Biochemist: The target is a DUF899 family protein from Phycisphaerales, possibly just one domain of it, and the binder is a 67-residue minibinder.

Target: MTTAQCTTMSDEVVALEKQIGELKQKLSEARRRAPAQPIKNYTLKTLGGRDIELADLFAGKRDLVLIHNMGKGCVYCTLWADGFIGFAQHLKDRAGFVLVTPDEPATAAQFARDRGWNYPIASSHGTSFKRDMGFEPKPGETWPGVQAFRKDDDGTIRCVGKAHFGPGDDFCAIWHLFDLLEGGAGDWQPKYTYKQQGGCGCGGCGCH

Starting binder: MTLKEKIEIIRKLIEEFEKQGDEEAVKLFRNAYNFAQSMIEYGVGSDEYAELFAKLQLKEIEKYKKQ

Structure prediction before any mutation:
Amino acid sequence: MTTAQCTTMSDEVVALEKQIGELKQKLSEARRRAPAQPIKNYTLKTLGGRDIELADLFAGKRDLVLIHNMGKGCVYCTLWADGFIGFAQHLKDRAGFVLVTPDEPATAAQFARDRGWNYPIASSHGTSFKRDMGFEPKPGETWPGVQAFRKDDDGTIRCVGKAHFGPGDDFCAIWHLFDLLEGGAGDWQPKYTYKQQGGCGCGGCGCH
Amino acid sequence: MTLKEKIEIIRKLIEEFEKQGDEEAVKLFRNAYNFAQSMIEYGVGSDEYAELFAKLQLKEIEKYKKQ
Repeated sequence: MTTAQCTTMSDEVVALEKQIGELKQKLSEARRRAPAQPIKNYTLKTLGGRDIELADLFAGKRDLVLIHNMGKGCVYCTLWADGFIGFAQHLKDRAGFVLVTPDEPATAAQFARDRGWNYPIASSHGTSFKRDMGFEPKPGETWPGVQAFRKDDDGTIRCVGKAHFGPGDDFCAIWHLFDLLEGGAGDWQPKYTYKQQGGCGCGGCGCH
Repeated sequence: MTLKEKIEIIRKLIEEFEKQGDEEAVKLFRNAYNFAQSMIEYGVGSDEYAELFAKLQLKEIEKYKKQ
């Protein structure tokens, strides 16, 4: 009965994992070869409504990782943002880190408190920042993703990398965890809140 | 229905909500539209999840309209 143990991996899975690893290395190299773009020192808002400059978000580091969030109206963006809670202390050891929302500062402040987001957040509301970065192709139509910036010794800020978000990407691990399940993710999608396990069977918010 | 066709339906439904003055619905479903457009433009994530996303958003809109 030794066959009851789970000790082997499919040859096809192993081969595909190797190919993915090779492509991810090539992608990383291509991103680093892409020309860095100097940008201006944009003024954003803190969640208290005060002006803050992009340069200050580096928090004494030379590099900044910036999340383009679509605001509280996007439950998928909220899923990605919730995930960064666990990485916050690791991220800020290497780089500045900030999530930028199009929501007004007061709205974003309340939402961040409700979610328990433990990292810096700024508002781009009323600015051209997301549009100029390629994350708002039309007014009010924001797109989610991430950018990396480098601040040079002379104070110049350069955009040195960017990627867009989507379900199944490398920036939200939950999709890859679900892909290991026999039925995959099924019809699952993120929610802002989850009912108690075994609640009334119809759930509080949608039960009639 | 293709992903692009589903997204176009979502866009038209948002326009209908705008005409009705339903600001909550517009805000909710505009985010879905925007995310889907980004997925198409950059091809990030998986095609299977993009199709699932669009399908589930249309179901949400149908539920919203029936309330």

Where do they meet?

Structural biologist: Mostly on target loops, around M70, E141 to P144, F165 to D169 and G186 to Q189. The binder's second helix lies against W143 and P167, while its third reaches Y76, D179 and Q189. Every structure and binding effect here is a computational prediction, not a measurement.

Biochemist: In the first round, is N34S predicted to improve on the starting binder?

Structural biologist: Yes, and it becomes the best design so far. In the second helix, serine keeps the asparagine's packing against target E141 and its backbone hydrogen bond to W143. Binder Y33 now reaches E141 too, but some contacts elsewhere disappear, so the gain has no clear explanation.

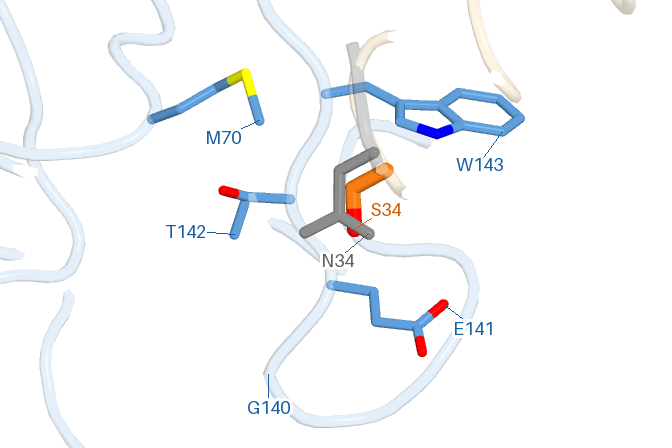
N34S near target E141 and W143, with the old side chain gray, the new one orange and target residues blue. The close-ups each come from a single predicted structure, whose polar contacts are dashed; the description keeps to bonds found in a majority of the models.

Biochemist: Which way does L56F move predicted binding?

Structural biologist: Neither way, so leucine stays. Both side chains pack against target Q189 from the third helix, and the larger ring finds no additional partner.

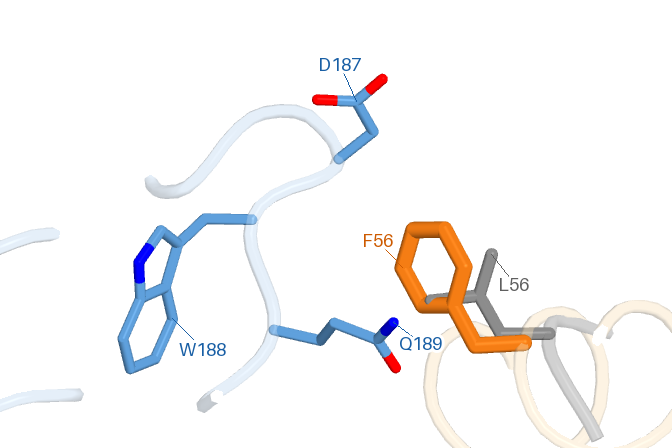
L56F with target D187, W188 and Q189.

Biochemist: Does F35Y/M39L/V44M hurt predicted binding?

Structural biologist: Yes, severely, and all three are discarded. Binder F35 rests against target M70, Y76, P144, G166 and P167, M39 against P167, and the loop residue V44 along H164 to G166. The variant cannot be placed reliably on the target. An added hydroxyl or reshaped side chains might disrupt this largely nonpolar patch, but no single mutation can be blamed.

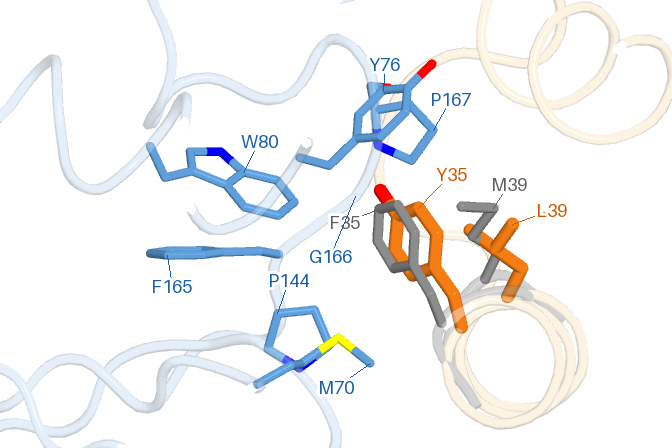
F35Y and M39L with target M70, Y76, P144 and P167.

Biochemist: What does L52R do to target engagement?

Structural biologist: It probably strengthens it, and we carry it forward. Leucine in the third helix packs against target D187, whereas arginine hydrogen-bonds to the backbone of G186. A long hydrogen-bond donor plausibly suits this loop's carbonyls and nearby negative charge. Binder Y49 also gains a bond to the W175 backbone.

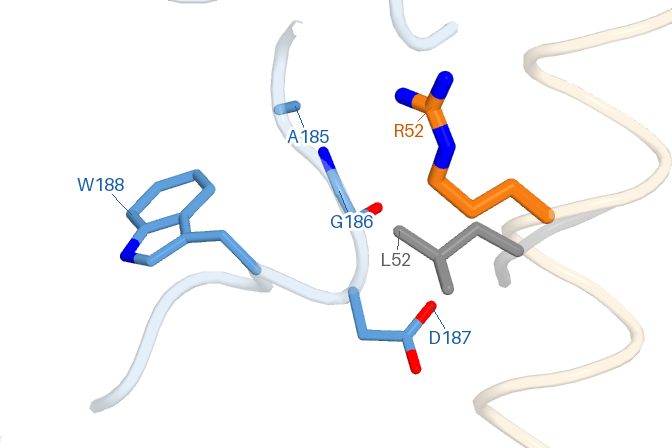
L52R beside target A185 to W188.

Biochemist: How does Q37E fare against the best design so far?

Structural biologist: It is predicted to fare worse and is set aside. Glutamine in the second helix lies against target W143, but glutamate hardly reaches it, and binder S34 loses contact with E141. Those losses may outweigh small gains elsewhere in this design.

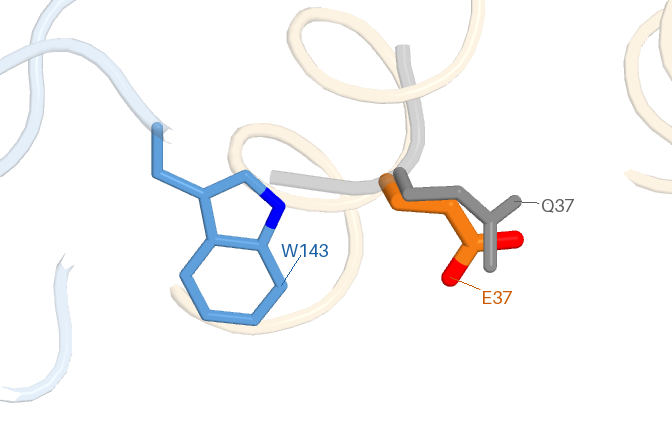
Q37E with target W143.

Biochemist: Is N31M predicted to be an improvement?

Structural biologist: No, it is roughly equal, so asparagine stays. Binder N31, in the second helix, touches target M70 and hydrogen-bonds to the G73 backbone. Methionine gives up that bond but packs against M70, G73 and C74, apparently an even trade.

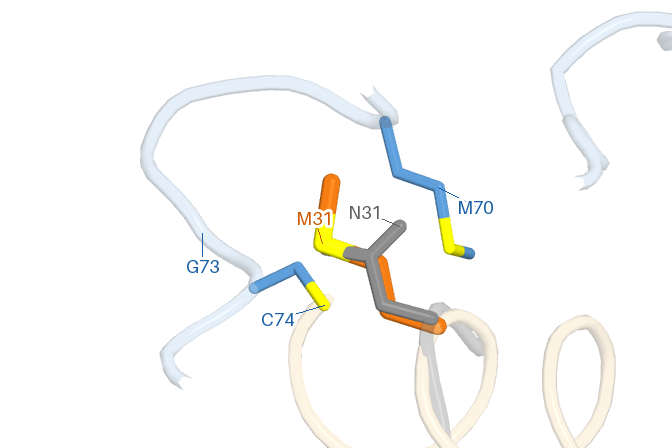
N31M with target M70, G73 and C74.

Biochemist: In which direction does F35M/Y42F/K55R shift predicted binding?

Structural biologist: Upward, and all three are kept. Flexible methionine retains the phenylalanine's contacts with target P144 and P167 and reaches W80, while giving up M70, Y76, F165 and G166. Binder F42 lies against W143 and H164 as tyrosine does, and R55 preserves lysine's salt bridge to D187. Position 35 changes its contacts most, but the credit belongs to the group.

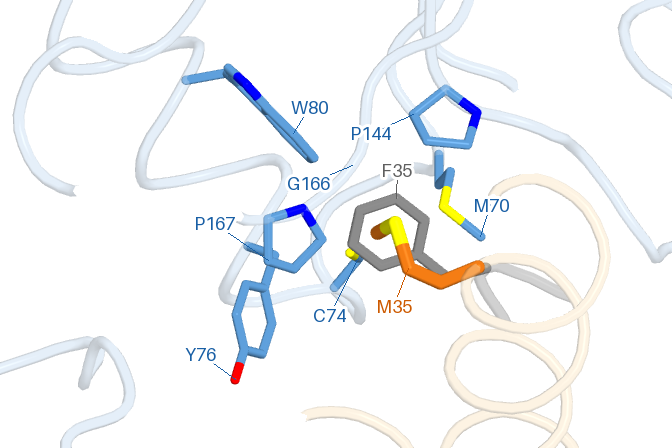
F35M with target M70, Y76, W80, P144 and P167.

Biochemist: Is R30L/Q37E/S46G/E48F expected to hurt binding?

Structural biologist: No, it is predicted to help, making this the best design so far. Leucine at 30 loses arginine's salt bridge to target E141 but still packs there, and binder R11, in the first helix, forms a bridge to E141 instead. Glutamate at 37 now packs against W143 and hydrogen-bonds to it, despite the nearby negative charge of E141. Positions 46 and 48 make no lasting target contact before or after. Q37E alone is unfavorable in the earlier design, so either its surroundings matter or the other mutations compensate.

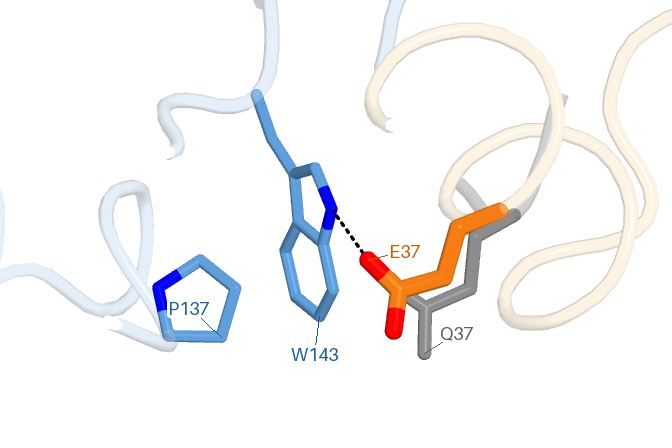
Q37E with target P137 and W143.

Biochemist: What is the consequence of L30I for engagement?

Structural biologist: Probably none, and leucine remains. Both isomers pack against target E141 from the second helix, suggesting that the position of the branch matters little.

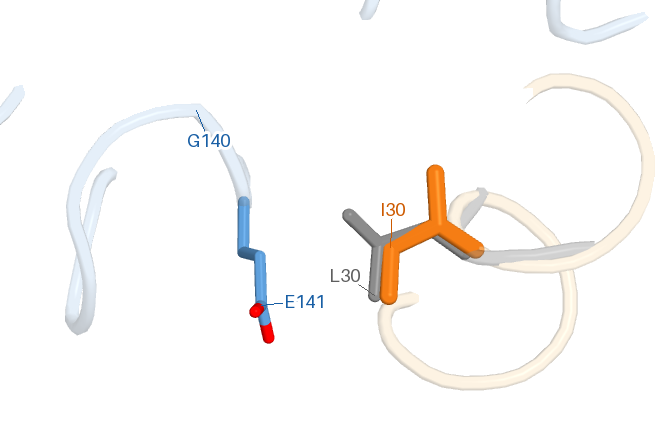
L30I with target G140 and E141.

Biochemist: How does S34N/E41L/F42Y/L56E compare with the best design so far?

Structural biologist: It is predicted to do worse and is dropped. Binder N34 adds a hydrogen bond to target E141, L41 packs more fully against W143, and Y42 keeps the ring's contacts. However, E56 loses leucine's packing against D187, and the salt bridge from binder R55 to D187 disappears. A new negative charge near that aspartate is a plausible cause, though the four mutations come together.

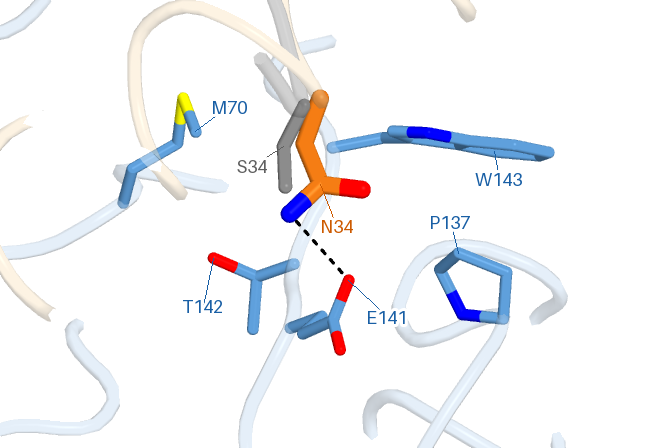
S34N with target E141, T142 and W143.

Biochemist: Does F53W give a predicted improvement?

Structural biologist: No, a step backward, so phenylalanine stays. Both rings pack against target Y76 and P167 from the third helix. The contacts do not explain the loss, although the bulkier indole may fit less well.

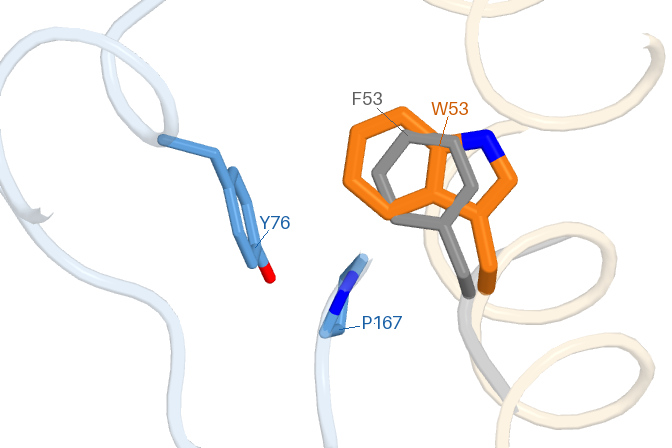
F53W with target Y76 and P167.

Biochemist: Which way does predicted binding go with E37Q/R52K/Q57L?

Structural biologist: Downward, and none is retained. Q37 largely loses glutamate's hold on target W143. Binder R52 by now bonds to the backbones of both G186 and W188, whereas lysine reaches only G186. Leucine at 57 cannot make glutamine's hydrogen bond to Q189, and binder E60 loses its own. The thinner polar network could explain the decline, without singling out one mutation.

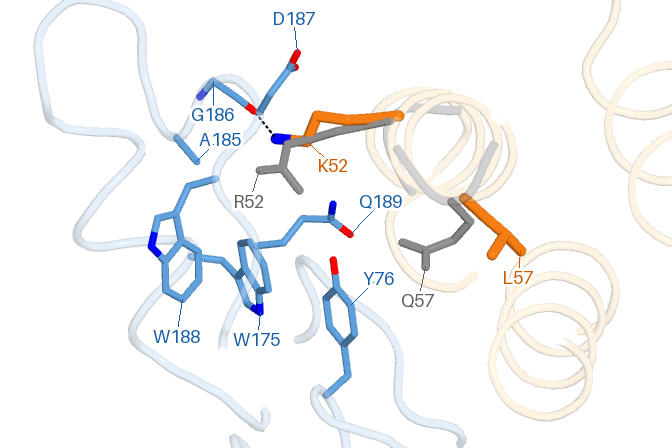
R52K and Q57L with target G186, W188 and Q189.

Biochemist: Does G45P harm binding in the prediction?

Structural biologist: No, it is essentially unchanged, and glycine stays. In the loop between the second and third helices, glycine only grazes target P167, while proline packs along G166 to D169. Binder V44 loses F165 and E37 loses its bond to W143, perhaps offsetting the added surface.

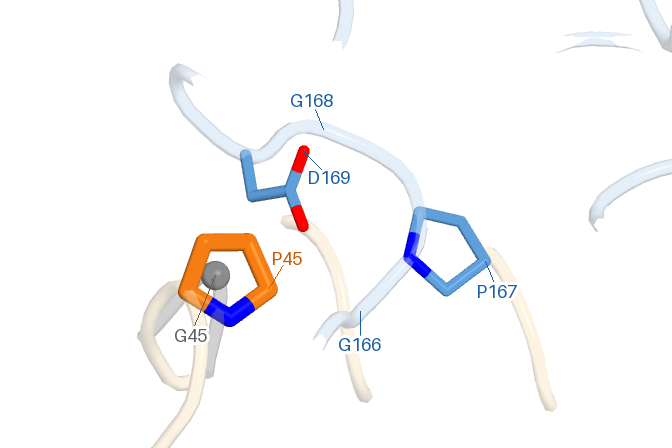
G45P beside target G166 to D169.

Biochemist: What should we expect for engagement from S34N alone?

Structural biologist: Probably no change, so serine remains. Asparagine keeps the backbone bond to target W143 and adds packing and a hydrogen bond to E141, while binder E37 loses its W143 contacts. Serine's predicted advantage in the first round thus seems to depend on the surrounding sequence.

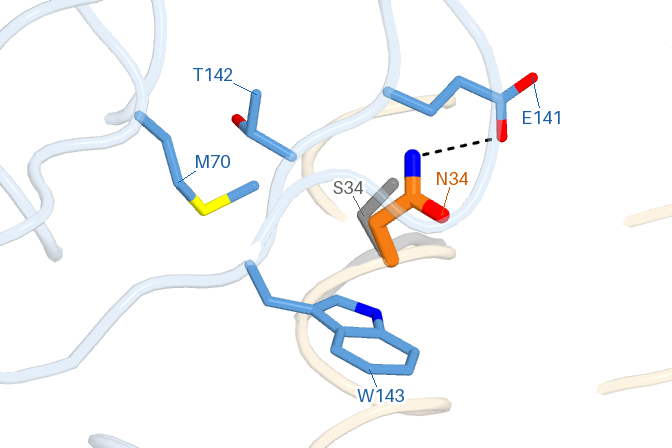
S34N with target M70, E141 and W143.

Biochemist: How does S38E fare?

Structural biologist: About equally in the prediction, and it is not adopted. Serine in the second helix touches only target W143. Glutamate also packs against P144 and H164 and hydrogen-bonds to H164 and the F165 backbone. The cost of shielding a charge from water may cancel those gains, as may binder M35 losing P144 and E37 losing its bond to W143.

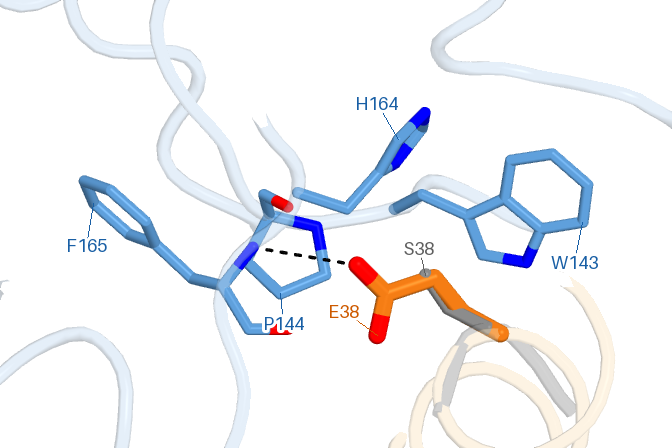
S38E with target W143, P144, H164 and F165.

Biochemist: Is N31F predicted to beat the best design so far?

Structural biologist: No, they are about level, and asparagine is kept. The ring exchanges the contact with target M70 and the G73 hydrogen bond for packing against C74 and Y76. As with methionine, nonpolar contact seems merely to replace what is lost.

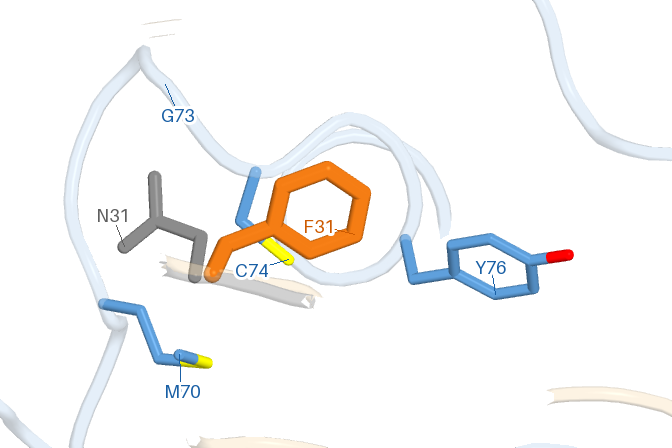
N31F with target M70, G73, C74 and Y76.

Biochemist: And in which direction does E37Q alone move predicted binding?

Structural biologist: In neither, so glutamate stays. Glutamine gives up the hydrogen bond and most of the packing with target W143, but removes a negative charge near E141, and these may balance. Glutamate by itself therefore seems unlikely to account for the eighth round's gain.

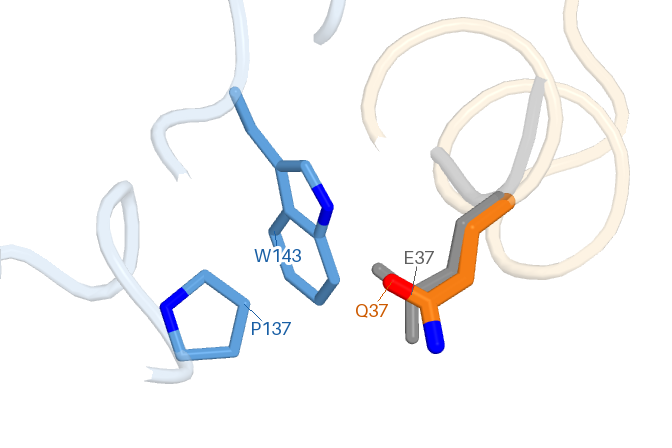
E37Q with target P137 and W143.

Biochemist: Which design is best overall?

Structural biologist: The one from the eighth round, carrying R30L/N34S/F35M/Q37E/Y42F/S46G/E48F/L52R/K55R. It is predicted to bind far better than the start, with a confidently modelled interface.

Final binder: MTLKEKIEIIRKLIEEFEKQGDEEAVKLFLNAYSMAESMIEFGVGGDFYAERFARLQLKEIEKYKKQ

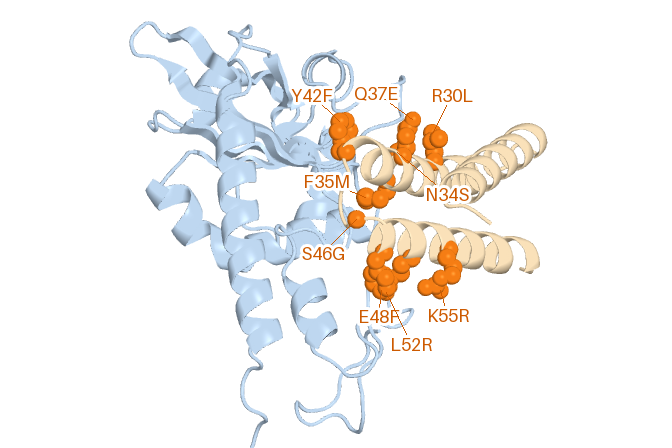
The final complex, with the target pale blue, the binder pale orange and side chains that differ from the start as orange spheres.

Biochemist: So what does this target want from a binder?

Structural biologist: The predictions favor a nonpolar center with polar edges. Binder M35, M39 and F53 gather around target P167, while an aromatic ring at 42 covers W143 and H164, and V44 lies along H164 to G166. Y49, never varied, combines packing with a hydrogen bond to D179.

Along the target's G186 to Q189 loop, they favor arginine at 52 for backbone hydrogen bonds, positive side chains at 55 and 59 for D187, a nonpolar residue at 56, and hydrogen-bonding partners for Q189 at 57 and 60. Of these, only arginine at 52 gives a predicted gain on its own. Binder positions 30, 31, 38 and 45 tolerate the alternatives tried, and the preferences at 34 and 37 depend on context.

The predictions argue against tryptophan at 53 and against F35Y/M39L/V44M together. Less certainly, since the evidence comes from grouped mutations, they disfavor an acid at 56 and stripping hydrogen bonds from 52 and 57. Extra contacts alone often bring no predicted gain.